# Mutating a minibinder against a YlbF family regulator

The target was a YlbF family regulator from a Clostridiales bacterium.

Target sequence: MEIMQAAEQLGRAIKESELYRRFESAKSAYENDQTLMGYLGEYQADKKTLERAGQMEEVDTHLVDTLNERIDELYKLVTENPVYIEYVGAQEAVNRLMEEVNIKITHTITGRMPCSHGCADCASCHHEHE

Starting minibinder sequence: SPPFTKEELLQIYKAVYAILKALFKDMFGGDADGDDDDDDDDDDFPTENKKSFAKQMAQYKKAIEELE

Folding the sequences together gives this model.
């Protein structure tokens, strides 16, 4: 099998996988959840206001404290939302799949597990002393 | 001894990198190829998944640069 043909088959397999369908569904639910999008919008707005407040010559510490409290609450509202949790979980599943693909390819090419860039991360590369 | 030529390795890594790049765009909606440390990513509620995926992409990108 030619390398480019194998690459096409891999891309198609990922696109047709249940992992990809789960991710597409989770992404759609995430992007269409108006409550969640509202919290994210407020989170972003408050972070921008906090940035501007910190750049003033005289910093209003009450405003900064209030903004930090609101940002912390918004963070909790987002990260505890089941739609957000599923979206992040679906992303993690795709990430793990691609890590496994990397392991398979590297093992097939070298007969070994993936070696990070830099010799310090690959113990087997450094064990051969003369 | 490696069973693959330098050109074959390069084709393999570029193909996987293209897949990772497309998935990164789908999953994080960002500019995967621009700057992996763009401030927009940090402002838009960064996650561990984004950082982990970016590290995978960086490994492939480095491998490609070393083969070229």
């Amino acid at each position: 099998m030619e390398i480019m043909q194998a690459a096409e088959q891999l891309g198609r397999a990922i696109k047709e996988s249940e992992l990809y369908r789960r991710f597409e569904s989770a992404k759609s639910a995430y992007e269409n959840d108006q409550t969640l999008m509202g919290y994210l919008g407020e989170y972003q707005a408050d972070k921008k206001t906090l940035e501007r407040a910190g750049q003033m010559e005289e910093v209003d510490t009450h405003l900064v404290d209030t903004l930090n409290e609101r940002i912390d609450e918004l963070y909790k509202l987002v990260t505890e939302n089941p739609v957000y949790i599923e979206y992040v979980g679906a992303q993690e599943a795709v990430n793990r799949l691609m890590e496994e693909v990397n392991i398979k390819i590297t093992h097939t090419i070298t007969g070994r597990m993936p070696c990070s860039h830099g010799c310090a991360d690959c113990a087997s590369c450094h064990h051969e002393h003369e | 001894s490696p069973p693959f030529t330098k050109e074959e390795l390069l084709q393999i890594y570029k193909a996987v990198y293209a897949i990772l790049k497309a998935l990164f765009k789908d999953m994080f909606g960002g500019d995967a190829d621009g700057d992996d440390d763009d401030d927009d990513d940090d402002d838009d509620f960064p996650t561990e998944n984004k950082k982990s995926f970016a590290k995978q992409m960086a490994q492939y990108k480095k491998a490609i640069e070393e083969l070229e």

All structures and binding outcomes here were predicted by computation, and none was measured in an assay.

## Round 1: I19W and Q56F

In the starting design, the first reference, binder I19 rested against target L10. Binder Q56 hydrogen-bonded to target N95 and E99 and lay against M98. Together, the mutations lowered predicted affinity.

W19 reached target L10, I14 and M98, while F56 met M98 and N102 without hydrogen bonds. The binder shifted, so either added bulk or lost polar contacts may have been responsible.

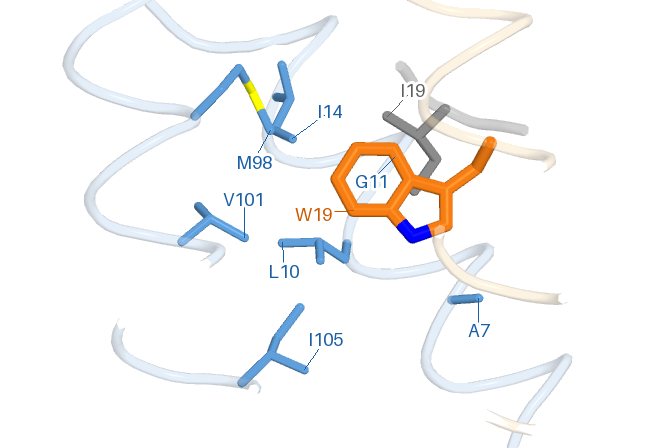
I19W is shown near target L10, I14 and M98, with the old side chain gray, the new one orange and target residues blue. Only one of the repeated predictions is pictured each time, with dashes for its possible hydrogen bonds; the description keeps to bonds found in a majority of the models.

## Round 2: F28V and N49D

Binder F28 touched target Q91, and binder N49 hydrogen-bonded to the target's V88 backbone while contacting Q91 and E92. The predicted outcome for target engagement was a large loss.

The complex could not be modelled reliably. Aspartate cannot donate a hydrogen bond as asparagine does, and its charge might repel target E92, but its effect could not be separated from that of F28V.

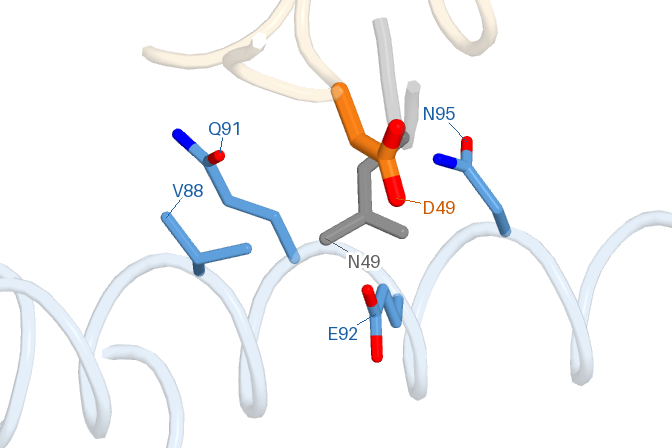
N49D is shown with target V88, Q91, E92 and N95.

## Round 3: Q56A and Q59Y

Binder Q56 engaged target N95, M98 and E99, whereas Q59, further along the binder's second helix, had no lasting contact. In predicted binding, the pair was a step backward from the reference.

Neither new residue held on to the target. Losing the glutamine's hydrogen bonds and packing was the likeliest cause, although Q56A was not tested alone.

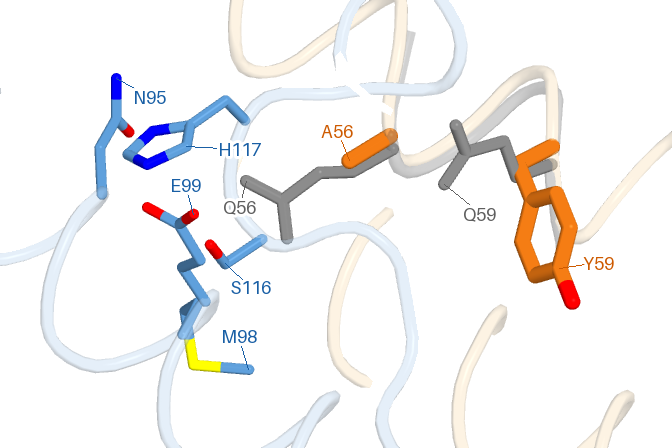
Q56A and Q59Y are shown with target N95, M98, E99, S116 and H117.

## Round 4: L20E and F45V

Binder L20 lay against target M98, and binder F45 sat among target L40, Y43, Y75, V78, T79 and Y84. With both mutations, predicted affinity stayed about flat.

E20 hydrogen-bonded to target N102. V45 kept much of the hydrophobic patch but no longer reached target T79 or Y84. The new polar contact may have offset the reduced packing. The reference was retained.

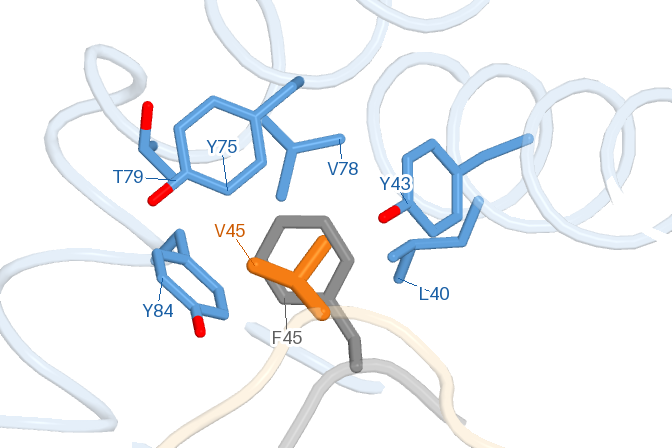
F45V is shown among target L40, Y43, Y75, V78, T79 and Y84.

## Round 5: Q11F and I19V

On the binder's first helix, Q11 touched target I3 and I19 touched target L10. These mutations sharply lowered predicted affinity.

No dependable binding arrangement emerged, leaving no contacts to explain the loss. The shorter valine might have loosened packing, or the phenylalanine might have fitted poorly.

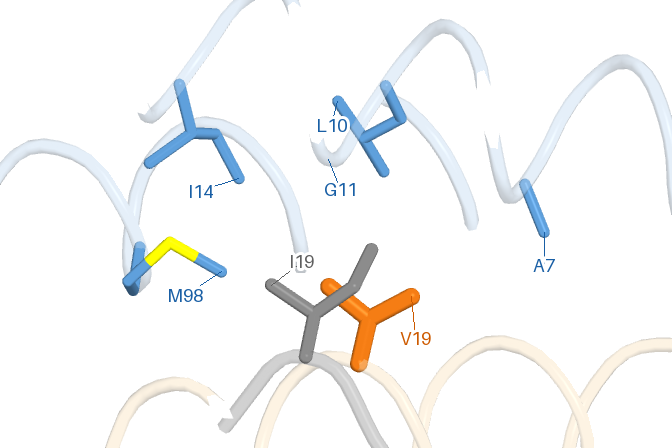
I19V is shown near target A7, L10, G11 and I14.

## Round 6: E8Y and Y13I

Binder E8 rested on target I3, and binder Y13 grazed target I109. The computed result for target engagement was a loss.

Y8 still met target I3, but binder I13 made no stable contact, and the distant binder Q56 lost its packing against target M98. These small changes did not clearly explain the decline.

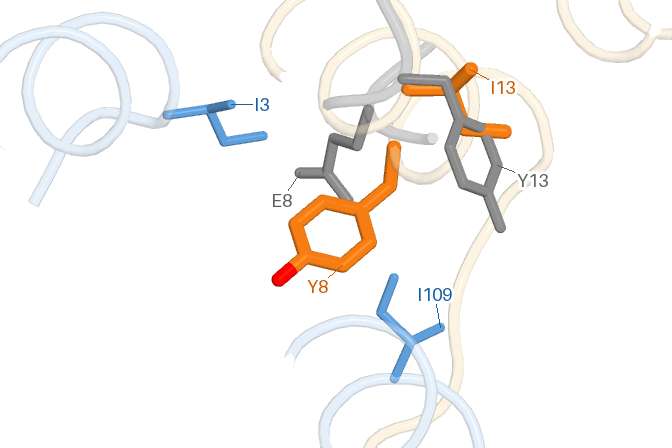
E8Y and Y13I are shown with target I3 and I109.

## Round 7: L23V and P46F

Binder L23, in the first helix, contacted target I14, Y20 and M98. Binder P46, in the second, had no consistent partner. In predicted binding, the pair was a large improvement over the reference, and both mutations were carried forward.

V23 kept only target Y20, while F46 nestled among target Y30, Y84, Y87, V88 and Q91. Binder D44 gained packing and a hydrogen bond with target Y43, and binder I19 reached target G11. A ring plausibly suited this tyrosine-rich surface, and replacing proline may have steadied the helix, but neither mutation was isolated.

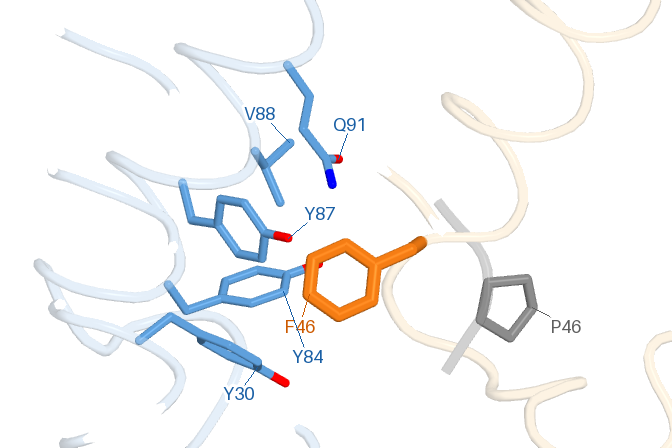
P46F is shown among target Y30, Y84, Y87, V88 and Q91.

## Round 8: Q11M and D44E

In the new reference, binder Q11 only brushed target I3. Binder D44 hydrogen-bonded to target Y43 and formed a salt bridge with K47. Predicted affinity came out roughly level, and neither mutation was kept.

M11 lay against target I3 and M4. E44 reproduced the aspartate's interactions, suggesting that either length of acidic side chain could serve.

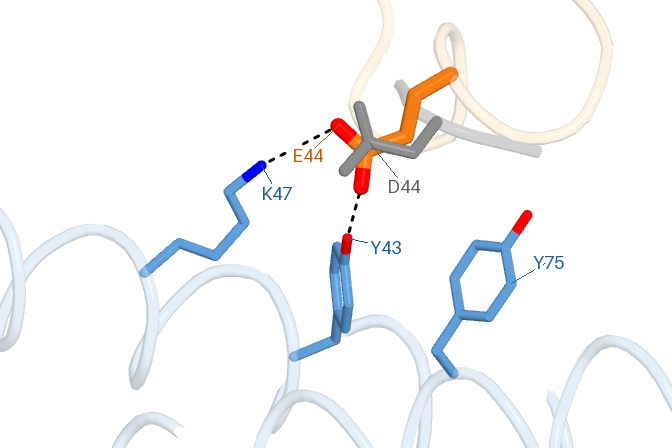
D44E is shown with target Y43, K47 and Y75.

## Round 9: F53L

Binder F53, in the second helix, pressed against target N95 and M98. Replacing it with leucine raised predicted affinity, and F53L joined L23V and P46F in the reference.

L53 only skimmed target N95. Binder N49 gained a backbone hydrogen bond with that residue, while binder S52 and Q56 lost hydrogen bonds to it. The contacts alone did not explain the gain, though a smaller side chain may have let the helix settle more comfortably.

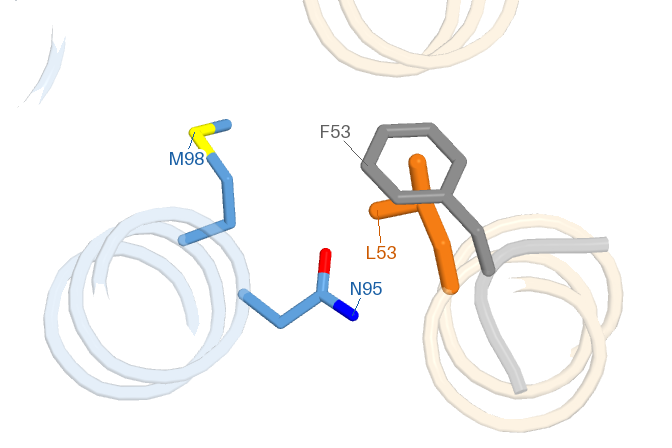
F53L is shown beside target N95 and M98.

## Round 10: D42S

Binder D42 made only glancing contact with target Y30. The predicted outcome for engagement was essentially no change, so the reference stood.

S42 grazed target Q44, and binder Q56 gained a hydrogen bond to target N102. Position 42 appeared too peripheral for its charge to matter much.

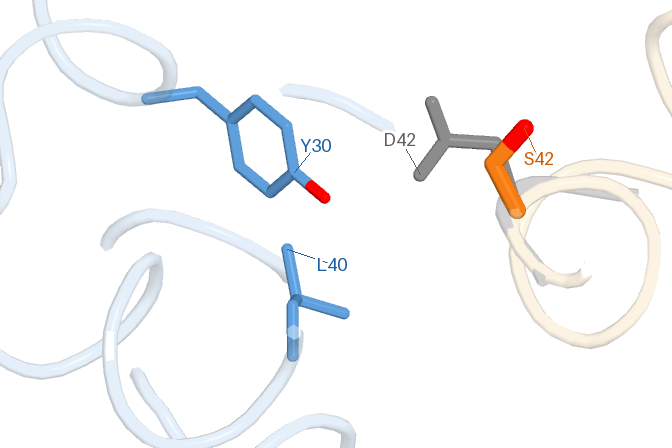
D42S is shown near target Y30 and L40.

## Round 11: F45P

Binder F45 filled the patch around target Y43, Y75 and V78 and made a backbone hydrogen bond with target Y84. For modelled binding, proline was a step back from the reference.

P45 touched only target Y75. Binder F46 picked up target L40 and Y43, while binder D44 lost its hold on Y43. Proline restricts the backbone and lacks an amide hydrogen, so it may have imposed a cost on the helix beyond any lost packing.

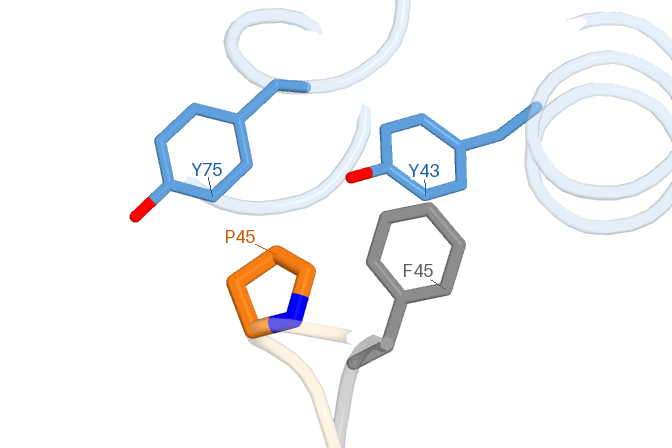
F45P is shown with target Y43 and Y75, the old binder laid onto the new pose.

## Round 12: Y13F

Binder Y13 leaned on target I109. With its hydroxyl removed, predicted affinity was about flat, and the mutation was not adopted.

F13 kept the same contact, suggesting that the ring sufficed against this nonpolar partner.

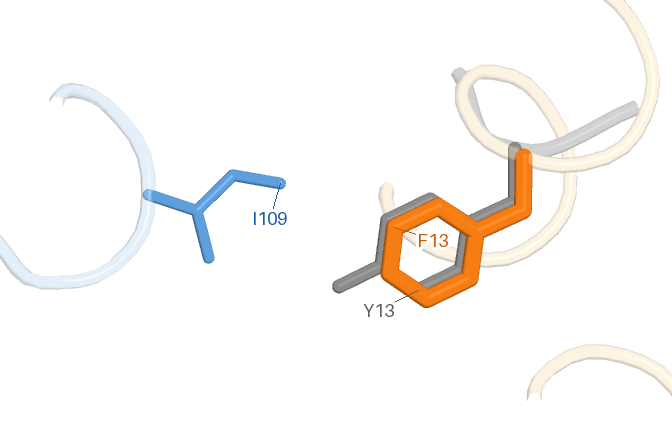
Y13F is shown beside target I109.

## Round 13: D33E and S52E

Binder D33 lay in a loop without a regular target partner, and binder S52 lightly touched target N95. The mutations left predicted affinity about unchanged and were set aside.

E33 remained unengaged. E52 rested against target N95 but brought its negative charge near target E99, so better packing and repulsion may have cancelled.

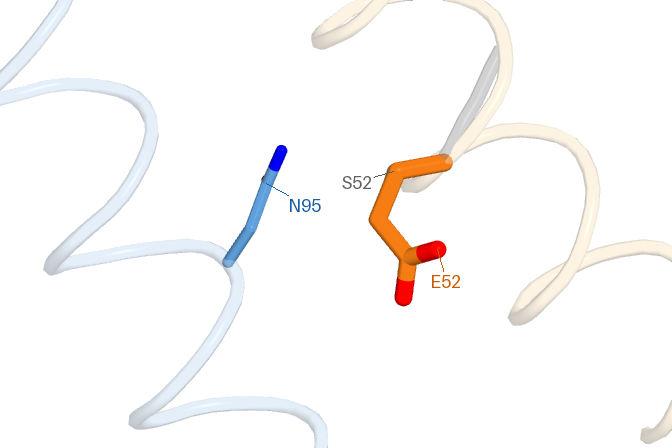
S52E is shown beside target N95.

## Round 14: V16A and D42E

Binder V16 and D42 had only marginal contact with target I105 and Y30, respectively. The expected effect on engagement was negligible, and the reference remained.

A16 still grazed target I105, and E42 brushed target Y30 and Q44. Binder V23 and L53 gained contact with target M98. Neither mutated side chain seemed to bear much of the interface.

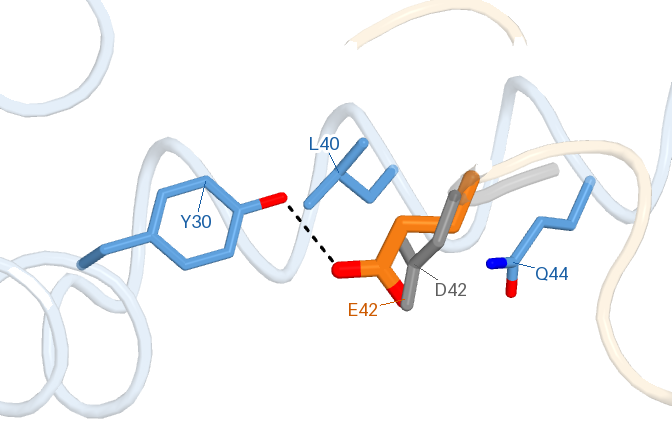
D42E is shown near target Y30, L40 and Q44.

## Round 15: D41H and Y60T

Binder D41 touched target Q44, while binder Y60 lay against target N102 and hydrogen-bonded to it. In predicted binding, the pair was neither a gain nor a loss, and it was not kept.

H41 preserved the contact with target Q44, but T60 scarcely reached N102. The tyrosine's interactions were probably dispensable, unless the histidine compensated.

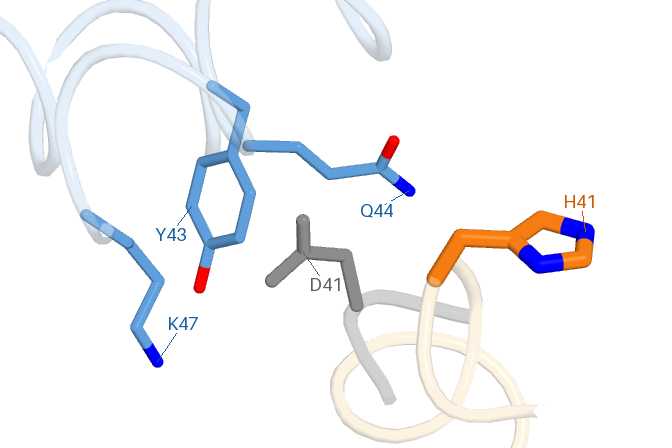
D41H is shown with target Y43, Q44 and K47.

## Round 16: D41K

This mutation reversed the charge of binder D41, next to target Q44. Computed affinity held about level, leaving the reference in place.

K41 contacted target L40 and Q44, and binder D42 gained a hydrogen bond to target Y30. These partners were uncharged, which may explain the tolerance for either charge.

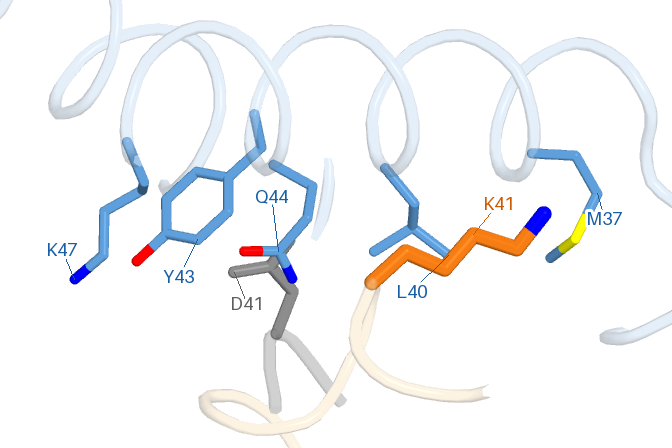
D41K is shown near target L40, Y43, Q44 and K47.

## Round 17: F28K and D44I

Binder F28 grazed target Q91, and binder D44 made its hydrogen bond to target Y43 and salt bridge to K47. The two mutations reduced predicted affinity.

K28 found no stable partner. I44 lay against target Y43 and Y75 but could form neither polar interaction. Nonpolar contact was probably a poor substitute for the carboxylate, although F28K may also have contributed.

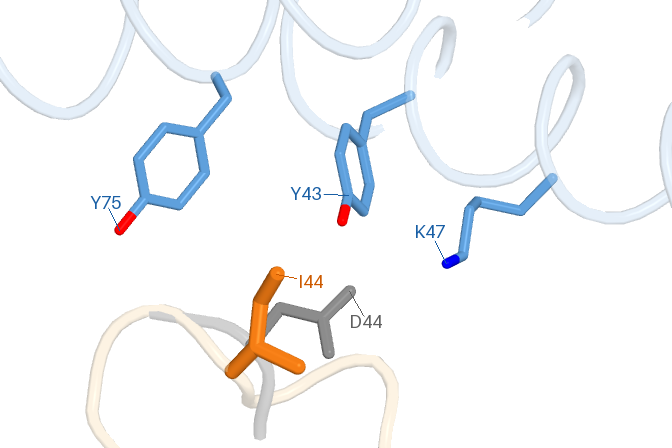
D44I is shown with target Y43, K47 and Y75.

## Round 18: F46N and Y60W

Binder F46 sat among target Y30, Y84, Y87, V88 and Q91, and binder Y60 engaged target N102. The modelled outcome was no appreciable change, and the reference was kept.

N46 touched target V88, hydrogen-bonded to Q91 and made a backbone hydrogen bond with Y84. W60 preserved both packing and hydrogen bonding with target N102. Polar contacts may have replaced the ring's contribution at position 46, perhaps with help from the tryptophan.

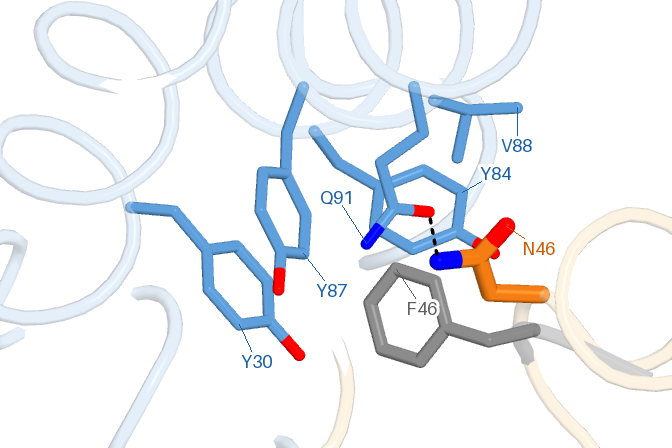
F46N is shown among target Y30, Y84, Y87, V88 and Q91.

## Round 19: F45H and Q56L

Binder F45 occupied the patch around target Y43 and Y75, while binder Q56 hydrogen-bonded to the target backbone at N95 and E99. In predicted binding, the pair neither gained nor lost against the reference and was not carried forward.

H45 touched only target Y75, binder D44 lost target Y43, and L56 lay against target M98 and N102. Similar losses had accompanied F45P, which suggested that proline's backbone had been the problem there, or that leucine compensated here.

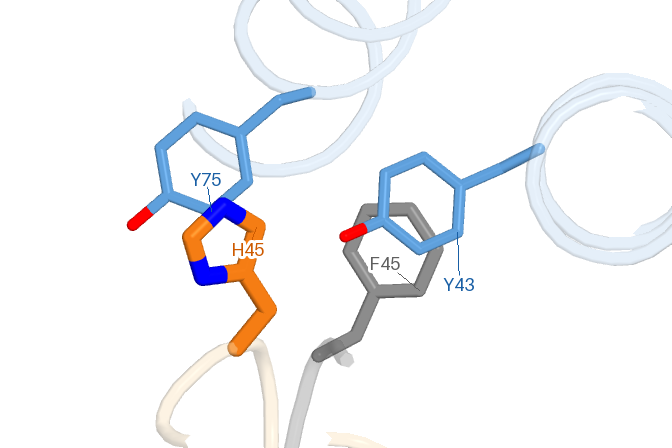
F45H is shown with target Y43 and Y75, the old binder laid onto the new pose.

## The final design: L23V, P46F and F53L

The best design was the reference established in round 9. It was predicted to bind far better than the starting design, and its interface was modelled with confidence.

Final sequence: SPPFTKEELLQIYKAVYAILKAVFKDMFGGDADGDDDDDDDDDDFFTENKKSLAKQMAQYKKAIEELE

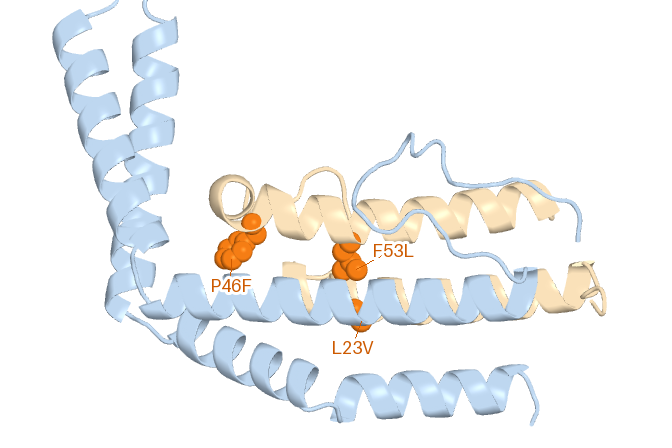
The final complex is shown with the target pale blue, the binder pale orange and the side chains that differ from the start as orange spheres.

## What this target wants from a binder

The predictions favored a second helix that covered the target's tyrosine-rich surface, with binder F45 against target Y43, Y75 and their neighbors, and binder F46 against target Y30, Y84 and Y87. The largest gain came from F46 together with V23. Neither ring appeared indispensable, since valine or histidine at 45 and asparagine at 46 were tolerated in paired mutations.

They also favored leucine over phenylalanine at binder position 53 and, less certainly, an acid at 44 facing target Y43 and K47. At binder position 56, glutamine supplied hydrogen bonds to the target backbone. A pair containing leucine there was tolerated, whereas pairs containing alanine or phenylalanine fared worse. On the first helix, nonpolar binder I12, I19, V23 and M27 covered target I3, L10, Y20 and F23. Binder positions 41, 42 and 60 accepted varied side chains without predicted benefit.

The clearest choice to avoid was proline at binder position 45. The predictions also cautioned against resizing binder I19, replacing F28, turning N49 into an acid, making position 44 nonpolar or combining E8Y with Y13I, although each of these warnings rested on paired mutations.